The binder covers a patch of the target where a short strand runs between helices, with hydrophobic side chains in the middle and many acidic ones around the edge. The target is a cytokinin riboside 5'-monophosphate phosphoribohydrolase from Phycisphaerae, and the binder is a 75-residue minibinder that meets it with two helices. All structures and binding outcomes here are computed, not measured.

Target sequence: MKSIGVYCASSQNLEPCFHDAAKVIGRELATKNLSLVYGGGCIGLMGEVATVAAEHGGEVVGVITHKLVAHEQANEKCDELIVVDTMQERRTLMMQRSDGFIVLPGGIGTYEEFFEVLVGRQLGDHTKPIGIVNVDGYFDPLLAMLEHGIERNFMRPALRQLMFIDQCPDAVLDYVASGATDQPSPEDILPMHGTGPSPN

Starting binder: SREEAEEAFAREMFQLLPQYQFFRAQLEKAEAELADSGGGSDDEEIARRIDRLAAHLERVRERMMAAVDRYRRAQ

Backbone model:
């Protein structure tokens, strides 16, 4: 385990508990000598994780688009800042550069990033650990939606094995950093065979 | 209702059971590592990790017991 991708909000003026969780992740990454791979921005929780990691001597790798540089004011203090042309390229490179993933509270872009890494595990494209920091229950509606899909047979029960969820940021980081990667078999995780082959 | 309590309990256990299993396994592994250690600064680091893992395991156990209690009261 050398690097962890972190997905989170670029929003400002959030409740203190969200900022506190971002600071814990930034500090703990540096303390564990794990590189941060993130969206390359300098504001919100995203900027805070990067700033705290750098302050504690951690390596910071940012991946950002030309368009977002103009809007998010790229973090020039990254040890490596990679600029790409499209959001798809940004997500792909973040995934490739990461040995595991942490999802902090965020908006629709964070949900897009989360579902992309989750689908990749479901399909067996990677076996990297995925941790969710459920600060103050922020993700409870999302988790209820996933459970509903399992109950209605749109999703297999083994989906629950693809993510580790805890309110405590250090607990989530301990899980992801451990490299725990029990991958369910395709028969357990993909939609039922014979009535609907794999989702593509 | 009973159905609502069952759904809430299942939802809580969706998060809590994997946490419990993970911290228990990691604690057992860390304890084995300490027993096999040659001493020195490695022992202190392993011991700090054991303390942290034990604290998380106790936190999760308490939440699981609280969830069980809420479920039983809804019966």
């Amino acid at each position: 385990m050398k690097s962890i991708g972190v997905y989170c909000a670029s929003s400002q003026n959030l409740e203190p508990c969200f900022h506190d969780a971002a600071k814990v992740i930034g500090r703990e990454l540096a303390t564990k000598n794990l590189s941060l791979v993130y969206g390359g921005g300098c504001i919100g929780l995203m900027g805070e994780v990067a700033t705290v990691a750098a302050e504690h001597g951690g390596e910071v790798v940012g991946v950002i688009t030309h368009k977002l540089v103009a809007h998010e004011q790229a973090n020039e203090k990254c040890d490596e800042l990679i600029v790409v042309d499209t959001m798809q390229e940004r997500r792909t490179l973040m995934m490739q550069r990461s040995d595991g993933f942490i999802v902090l509270p965020g908006g629709i872009g964070t949900y897009e990033e989360f579902f992309e890494v989750l689908v990749g595990r479901q399909l067996g494209d990677h076996t990297k650990p995925i941790g969710i920091v459920n600060v103050d229950g922020y993700f409870d509606p999302l988790l209820a939606m996933l459970e509903h899909g399992i109950e209605r047979n749109f999703m297999r029960p083994a989906l629950r094995q693809l993510m580790f969820i805890d309110q405590c940021p250090d607990a989530v980081l301990d899980y992801v950093a451990s490299g725990a990667t029990d991958q369910p078999s395709p028969e357990d995780i993909l939609p039922m065979h014979g009535t609907g082959p794999s989702p593509n | 209702s009973r159905e609502e309590a069952e759904e809430a309990f299942a939802r809580e256990m969706f998060q809590l059971l994997p946490q419990y299993q993970f911290f228990r396994a990691q604690l057992e592994k860390a304890e084995a590592e300490l027993a096999d250690s040659g001493g020195g600064s490695d022992d202190e680091e392993i011991a700090r990790r054991i303390d942290r893992l034990a604290a998380h395991l106790e936190r999760v156990r308490e939440r699981m017991m609280a969830a069980v209690d809420r479920y039983r009261r809804a019966q």

Every swap is in the binder. Each mutant is built on the running best, initially the starting design, and compared with it.

## Phe22His

What verdict would you give Phe22His for binding the target? Very unfavourable; predicted binding drops sharply. Phe22, on the first helix, rests against the target's Phe164, Asp174, Tyr175 and Ser178, while the mutant has no reliable bound position. Histidine keeps a ring but is smaller and more polar, which probably suits these aromatic neighbours poorly.

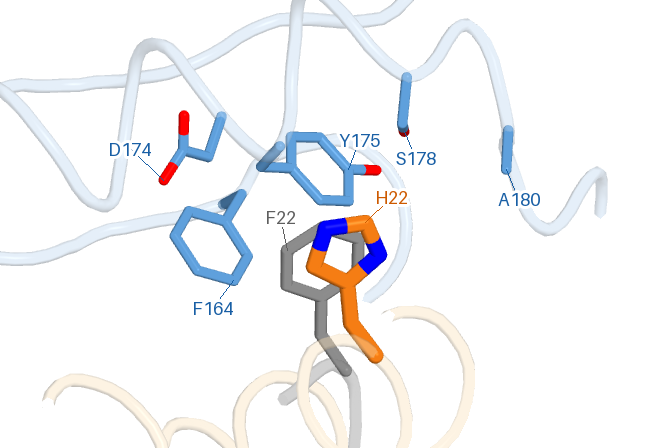
Phe22His beside the target's Phe164, Asp174, Tyr175 and Ser178, with the old side chain gray, the new one orange and target residues blue. Dashes in these pictures mark polar contacts in a single prediction; only those that persist from model to model count as bonds in the text.

## Gln15Ile and Gln19Arg

Do Gln15Ile and Gln19Arg damage binding? They do; modelled binding suffers badly. On the first helix, Gln15 lies against the target's Leu143 and Ile165. Gln19 touches the target's Phe164 and Asp166 and hydrogen-bonds to the backbone of Ile165. A long arginine may not fit so near the strand, but the mutant's placement is uncertain and the swaps are not separated.

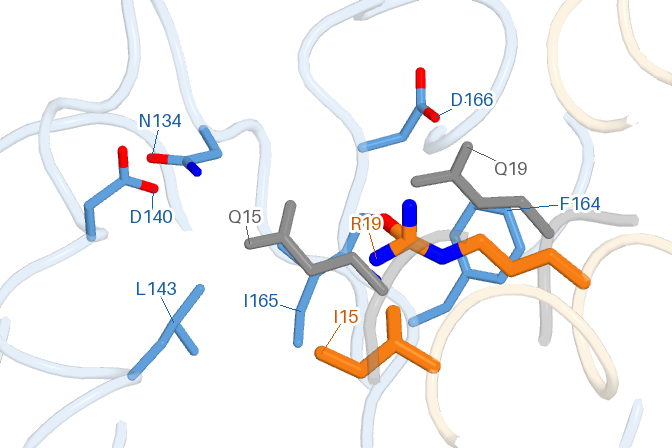
Gln15Ile and Gln19Arg near the target's Leu143, Phe164, Ile165 and Asp166.

## Gln26Leu and His56Met

What do Gln26Leu and His56Met do to the strength of the complex? They are predicted to weaken it greatly. Gln26 only grazes the target's Ser178. His56, on the second helix, sits against the target's Cys168 and Ala171 and hydrogen-bonds to Asp170. Methionine cannot donate that bond, a plausible reason the mutant finds no dependable fit, though either swap could contribute.

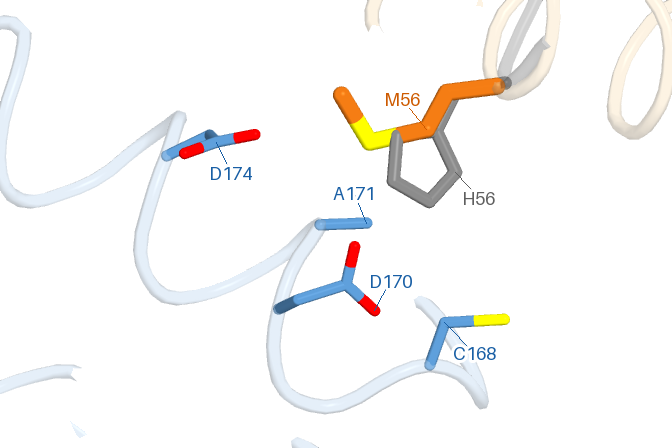
His56Met, overlaid on the earlier pose, near the target's Cys168, Asp170 and Ala171.

## Phe14Tyr and Phe23Glu

Do Phe14Tyr and Phe23Glu make this binder stickier? No, far less sticky in the model, with no convincing way to dock. Phe14 leans on the target's Arg160, and tyrosine only adds a hydroxyl. Phe23 covers the target's Phe164 and Ala171, so glutamate puts a charge on a hydrophobic spot near acidic residues. That seems the likelier cause, although it is not tested alone.

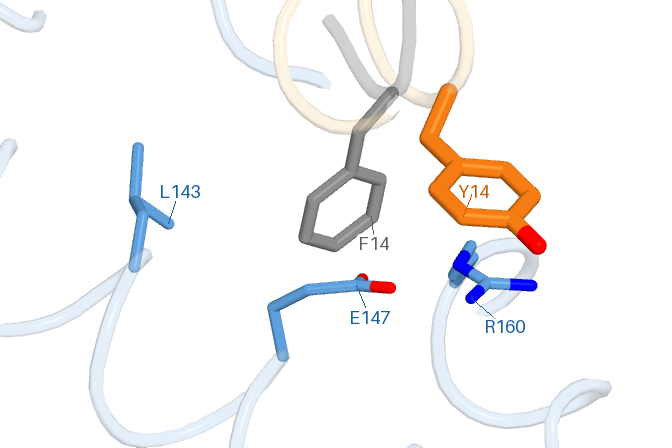
Phe14Tyr, overlaid on the earlier pose, near the target's Leu143, Glu147 and Arg160.

## Gln15Leu and Arg52Met

How would you judge Gln15Leu with Arg52Met? Strongly unfavourable; computed binding falls a long way. Leucine looks reasonable beside the target's Leu143 and Ile165. Arg52, on the second helix, lies near the target's like-charged Lys32 but forms a salt bridge with its Asp174. Methionine removes both repulsion and attraction, and the mutant cannot be placed reliably, perhaps because the attraction matters more.

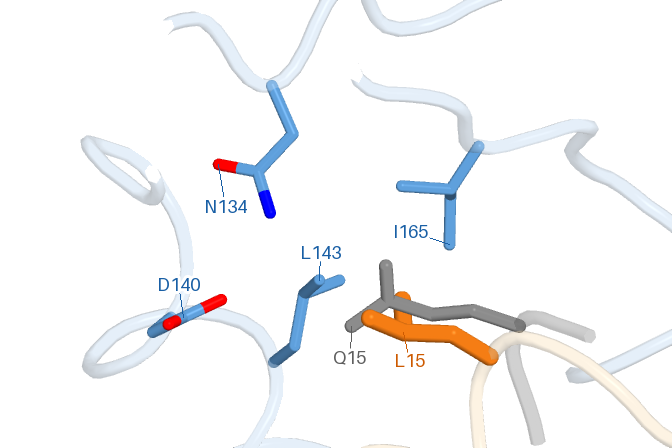
Gln15Leu near the target's Leu143 and Ile165.

## Glu7Lys and Gln15Ile

Is binding harmed by Glu7Lys with Gln15Ile? It isn't; predicted binding improves. Glu7, early in the first helix, sits close to the target's Glu151, and lysine removes this meeting of negative charges while only brushing that residue. Ile15 lightly touches the target's Leu143 and Ile165. The binder's Arg11 also gains contact with the target's Glu147 and a salt bridge to Glu151.

Charge relief is a plausible explanation, though neither swap is isolated. Both carry forward in the new running best. Since Ile15 is tolerated here, Arg19 becomes the stronger suspect in their earlier pairing.

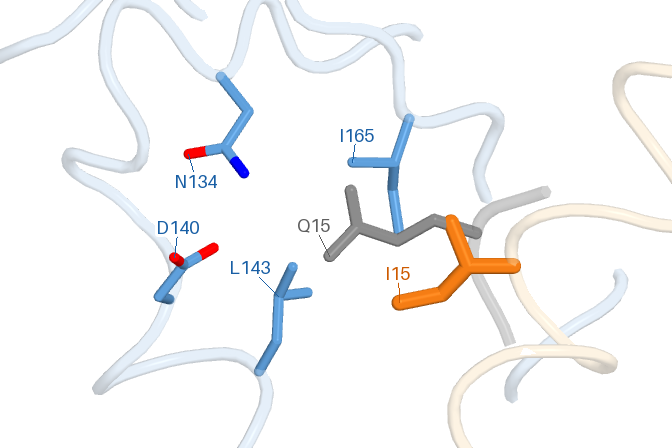
Gln15Ile beside the target's Leu143 and Ile165.

## Lys7Leu, Arg11Asn and Phe22Ser

How do Lys7Leu, Arg11Asn and Phe22Ser affect the complex? They weaken it severely in the prediction, leaving its arrangement unresolved. The first two remove positive charges facing the target's Glu147 and Glu151, including Arg11's salt bridge. Serine removes the ring that covers the target's Phe164 and Tyr175. Any of these losses could matter.

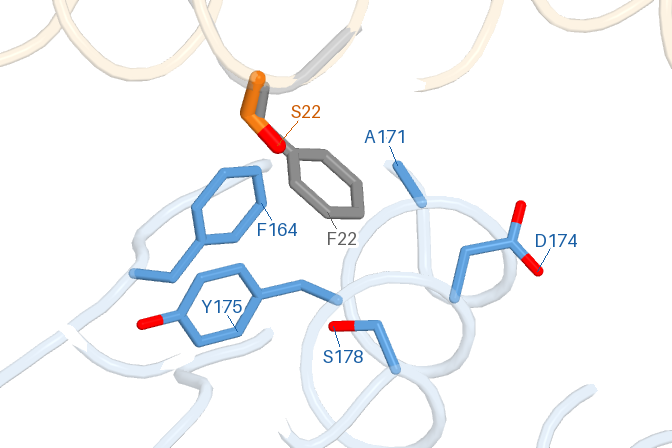
Phe22Ser, overlaid on the earlier pose, near the target's Phe164, Tyr175 and Ser178.

## Arg59Ser

Does Arg59Ser make the binder stickier? No, it is predicted to be much less sticky. Arg59 reaches from the second helix to form a salt bridge with the target's Asp166 and lie against Cys168. Serine has neither the charge nor the reach. This swap alone leaves the model unsure where the binder sits, suggesting that Arg59 is an anchor.

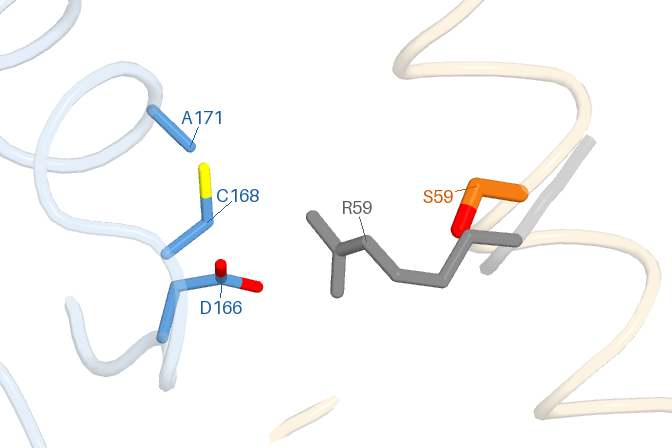
Arg59Ser near the target's Asp166, Cys168 and Ala171.

## Lys7Arg, Phe22Leu and Arg52Met

What is your verdict on Lys7Arg, Phe22Leu and Arg52Met? Very unfavourable; expected binding goes far down, and no clear complex emerges. Arginine keeps the positive charge near the target's Glu151. Leucine is hydrophobic but offers no flat ring to the target's Phe164 and Tyr175, and methionine again gives up the salt bridge to its Asp174. The combination cannot show whether leucine alone would do.

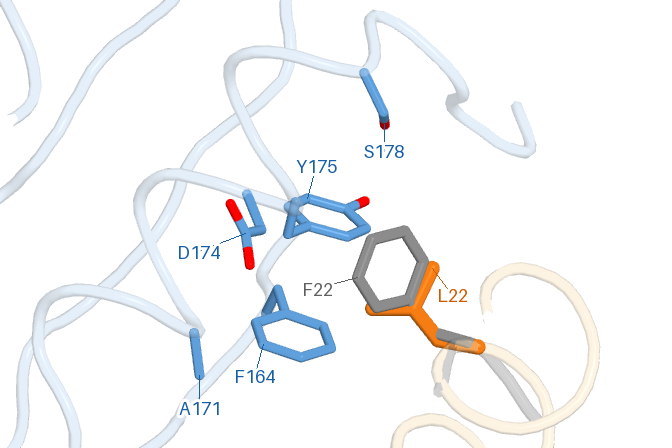
Phe22Leu, overlaid on the earlier pose, near the target's Phe164, Asp174 and Tyr175.

## Phe22Gln and Arg59His

Do Phe22Gln and Arg59His hurt binding? They do; it suffers heavily in the model. Glutamine sets a polar amide against the target's Phe164 and Tyr175, while the shorter, mostly neutral histidine is unlikely to keep the salt bridge to its Asp166. Both positions are sensitive on their own, so either swap may explain the lack of a settled pose.

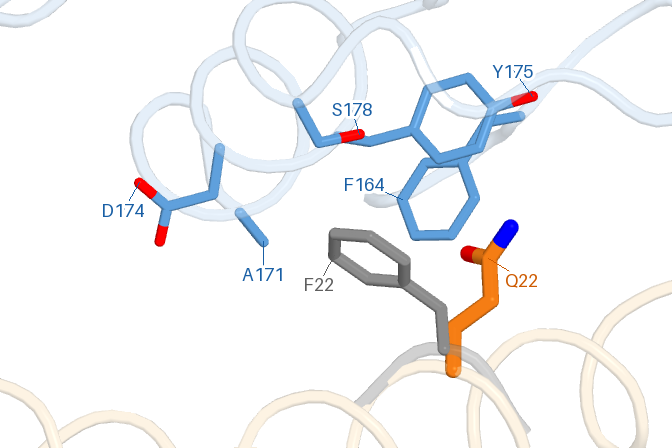
Phe22Gln, overlaid on the earlier pose, near the target's Phe164, Tyr175 and Ser178.

## Pro18Arg

What does Pro18Arg do to the strength of the complex? It strengthens the modelled complex. Pro18, within the first helix, scarcely reaches the target's Phe164. Arginine extends to a target loop, lying against Gln161 and hydrogen-bonding to the backbone of Gln161 and Met163. Those bonds probably explain the gain, and removing a proline may also steady the helix.

Elsewhere, the binder's Lys7 settles against the target's Glu151, while Arg11 loses its salt bridge there and gains contact with the target's Ala144. Arg18 joins the running best.

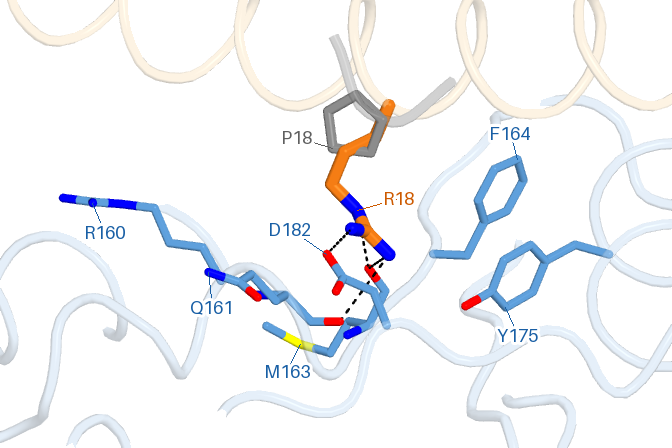
Pro18Arg beside the target's Arg160, Gln161, Met163 and Phe164.

## Ile15Met, Arg18Phe and Arg63Ile

Is the binder stickier with Ile15Met, Arg18Phe and Arg63Ile? No, far less sticky by prediction, with no trustworthy placement. Methionine changes the shape resting on the target's Ile165. Phenylalanine cannot make Arg18's hydrogen bonds to the target loop, and isoleucine cannot make the one from Arg63, on the second helix, to the target's Gln167. Losing these polar links is a reasonable but unseparated explanation.

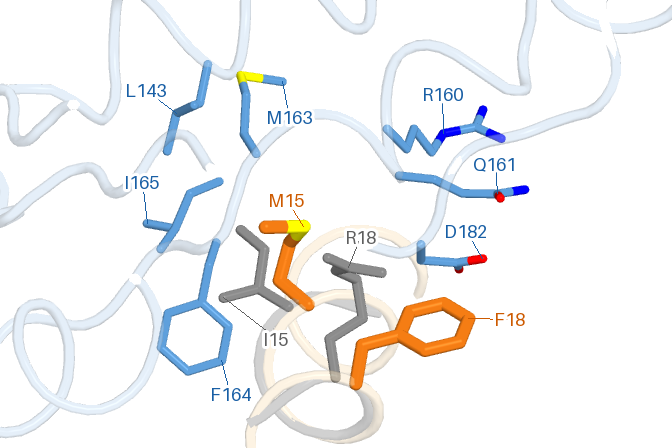
Arg18Phe and Ile15Met, overlaid on the earlier pose, near the target's Gln161, Met163 and Ile165.

## Gly38Thr

How would you rate Gly38Thr for binding? Neutral; predicted binding is about flat. The position lies in the loop between the binder's helices, and neither glycine nor threonine has lasting contact with the target. The running best keeps glycine.

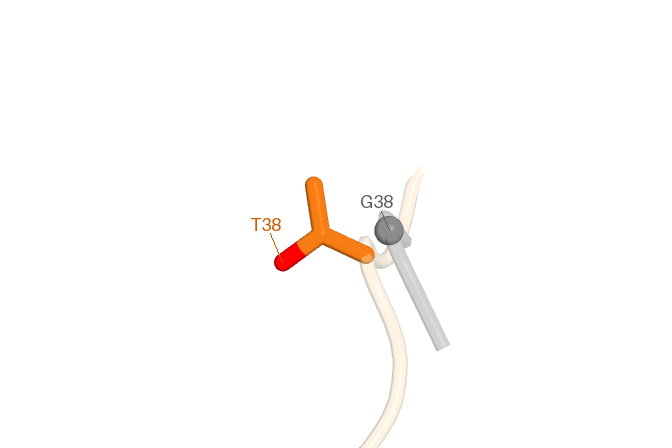
Gly38Thr, with no target residue near enough to draw.

## Phe22Lys

Does Phe22Lys damage binding? It does; computed binding suffers greatly, and the binder has no secure position. Lysine might seem a partner for the target's Asp174, but it gives up the ring against Phe164 and Tyr175. As with histidine, the result suggests that this spot needs broad hydrophobic cover.

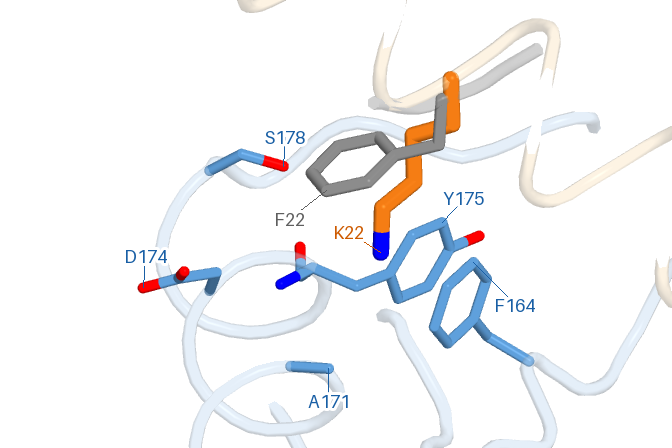
Phe22Lys, overlaid on the earlier pose, near the target's Phe164, Asp174 and Tyr175.

## Ala25Gly

What does Ala25Gly do to the complex's strength? Nothing notable in the prediction. This first-helix position makes no steady contact with the target before or after. Glycine tends to loosen helices, but no clear cost appears. The running best retains alanine.

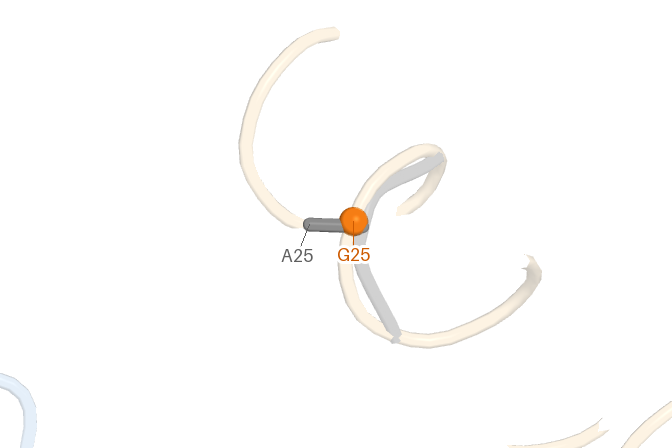
Ala25Gly, with no target residue close enough to show.

## Arg18Val and Arg52His

Do Arg18Val and Arg52His make the binder stickier? No, the model finds it much less sticky and cannot place it with confidence. Valine cannot form the side-chain hydrogen bonds to the backbone of the target's Gln161 and Met163, and histidine probably forfeits the salt bridge to its Asp174. Each helix would lose a polar attachment, so neither swap can be singled out.

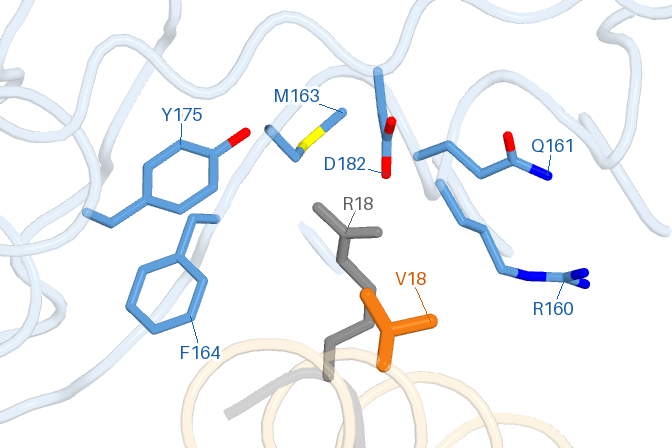
Arg18Val near the target's Gln161, Met163 and Phe164.

## Phe14Met, Gln19Ser and Leu53Asn

What verdict do Phe14Met, Gln19Ser and Leu53Asn earn? Favourable; predicted binding goes up. Where Phe14 leans on the target's Arg160, methionine only skims it and Glu147. Ser19 keeps contact with the target's Phe164 and hydrogen-bonds to Asp166, replacing glutamine's bond to the Ile165 backbone. Position 53, on the second helix, has no steady target contact either way.

The binder's Arg52 gains a salt bridge to the target's Glu28 and presses against Asp174, and its His56 trades a hydrogen bond with the target's Asp170 for packing there. The binder's Arg11 and Phe22 lose contact with the target's Glu147 and Asp174, respectively. A smaller residue at 19 may let the helices reseat, but no swap can claim the gain alone. All three enter the running best.

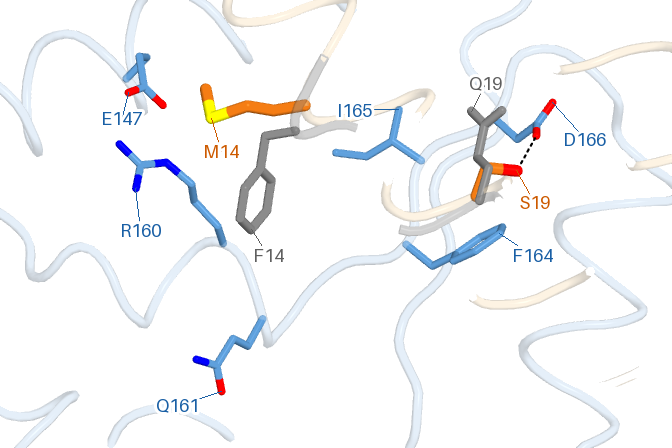
Gln19Ser and Phe14Met near the target's Glu147, Arg160, Phe164 and Asp166.

## Ser41Gly and Ala66Gln

Do Ser41Gly and Ala66Gln impair binding? They don't; modelled binding is stable. Both lie on the second helix, with no persistent target contact in either form. Neither is carried forward.

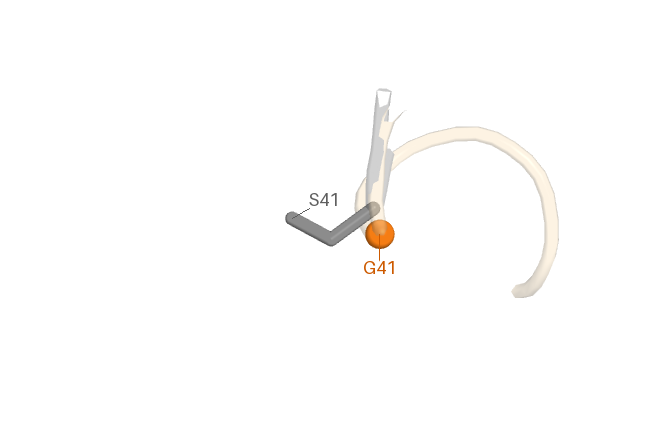
Ser41Gly, with no target residue within drawing range.

## The resulting binder

The overall best carries Glu7Lys, Phe14Met, Gln15Ile, Pro18Arg, Gln19Ser and Leu53Asn. It is predicted to bind far better than the starting design, with a confidently modelled interface.

Final binder: SREEAEKAFAREMMILLRSYQFFRAQLEKAEAELADSGGGSDDEEIARRIDRNAAHLERVRERMMAAVDRYRRAQ

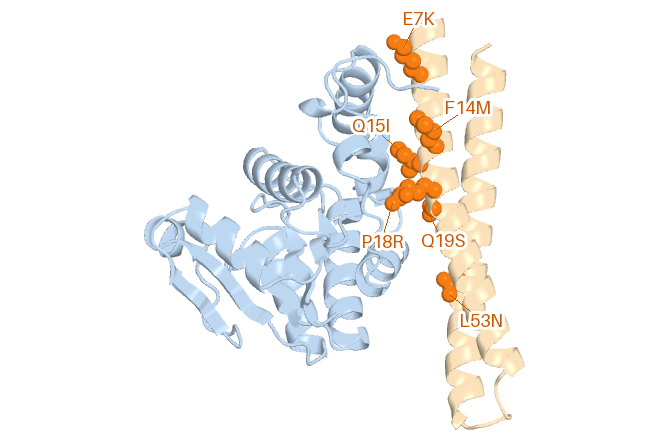
The whole final complex, with the target pale blue, the binder pale orange and side chains that differ from the start as orange spheres.

## What this target wants

At the centre, the predictions favor the binder's Phe22 and Phe23 over the target's Phe164, with Ile15 against its Ile165. The evidence is strongest at 22, where histidine or lysine alone is very costly. Beside this core they favor Arg18, which reaches the target's loop backbone, and a design with small, polar Ser19 bonding to the target's Asp166.

Around the acidic rim they favor long, positive side chains. The binder's Arg59 pairs with the target's Asp166, Arg52 with Glu28 and Asp174, and Lys7 with Glu151. Of these, only Arg59 is tested alone. The binder's His56 adds a hydrogen bond to the target's Asp174, while Arg11 lies on the target's Leu143 and Ala144, and Arg63 on its Gln167.

The predictions argue against replacing Phe22 or shortening Arg59. More tentatively, they discourage acids at 7 or 23, arginine at 19, and giving up the arginines at 18 and 52. The swaps tried at 25, 38, 41 and 66, away from the interface, make little predicted difference.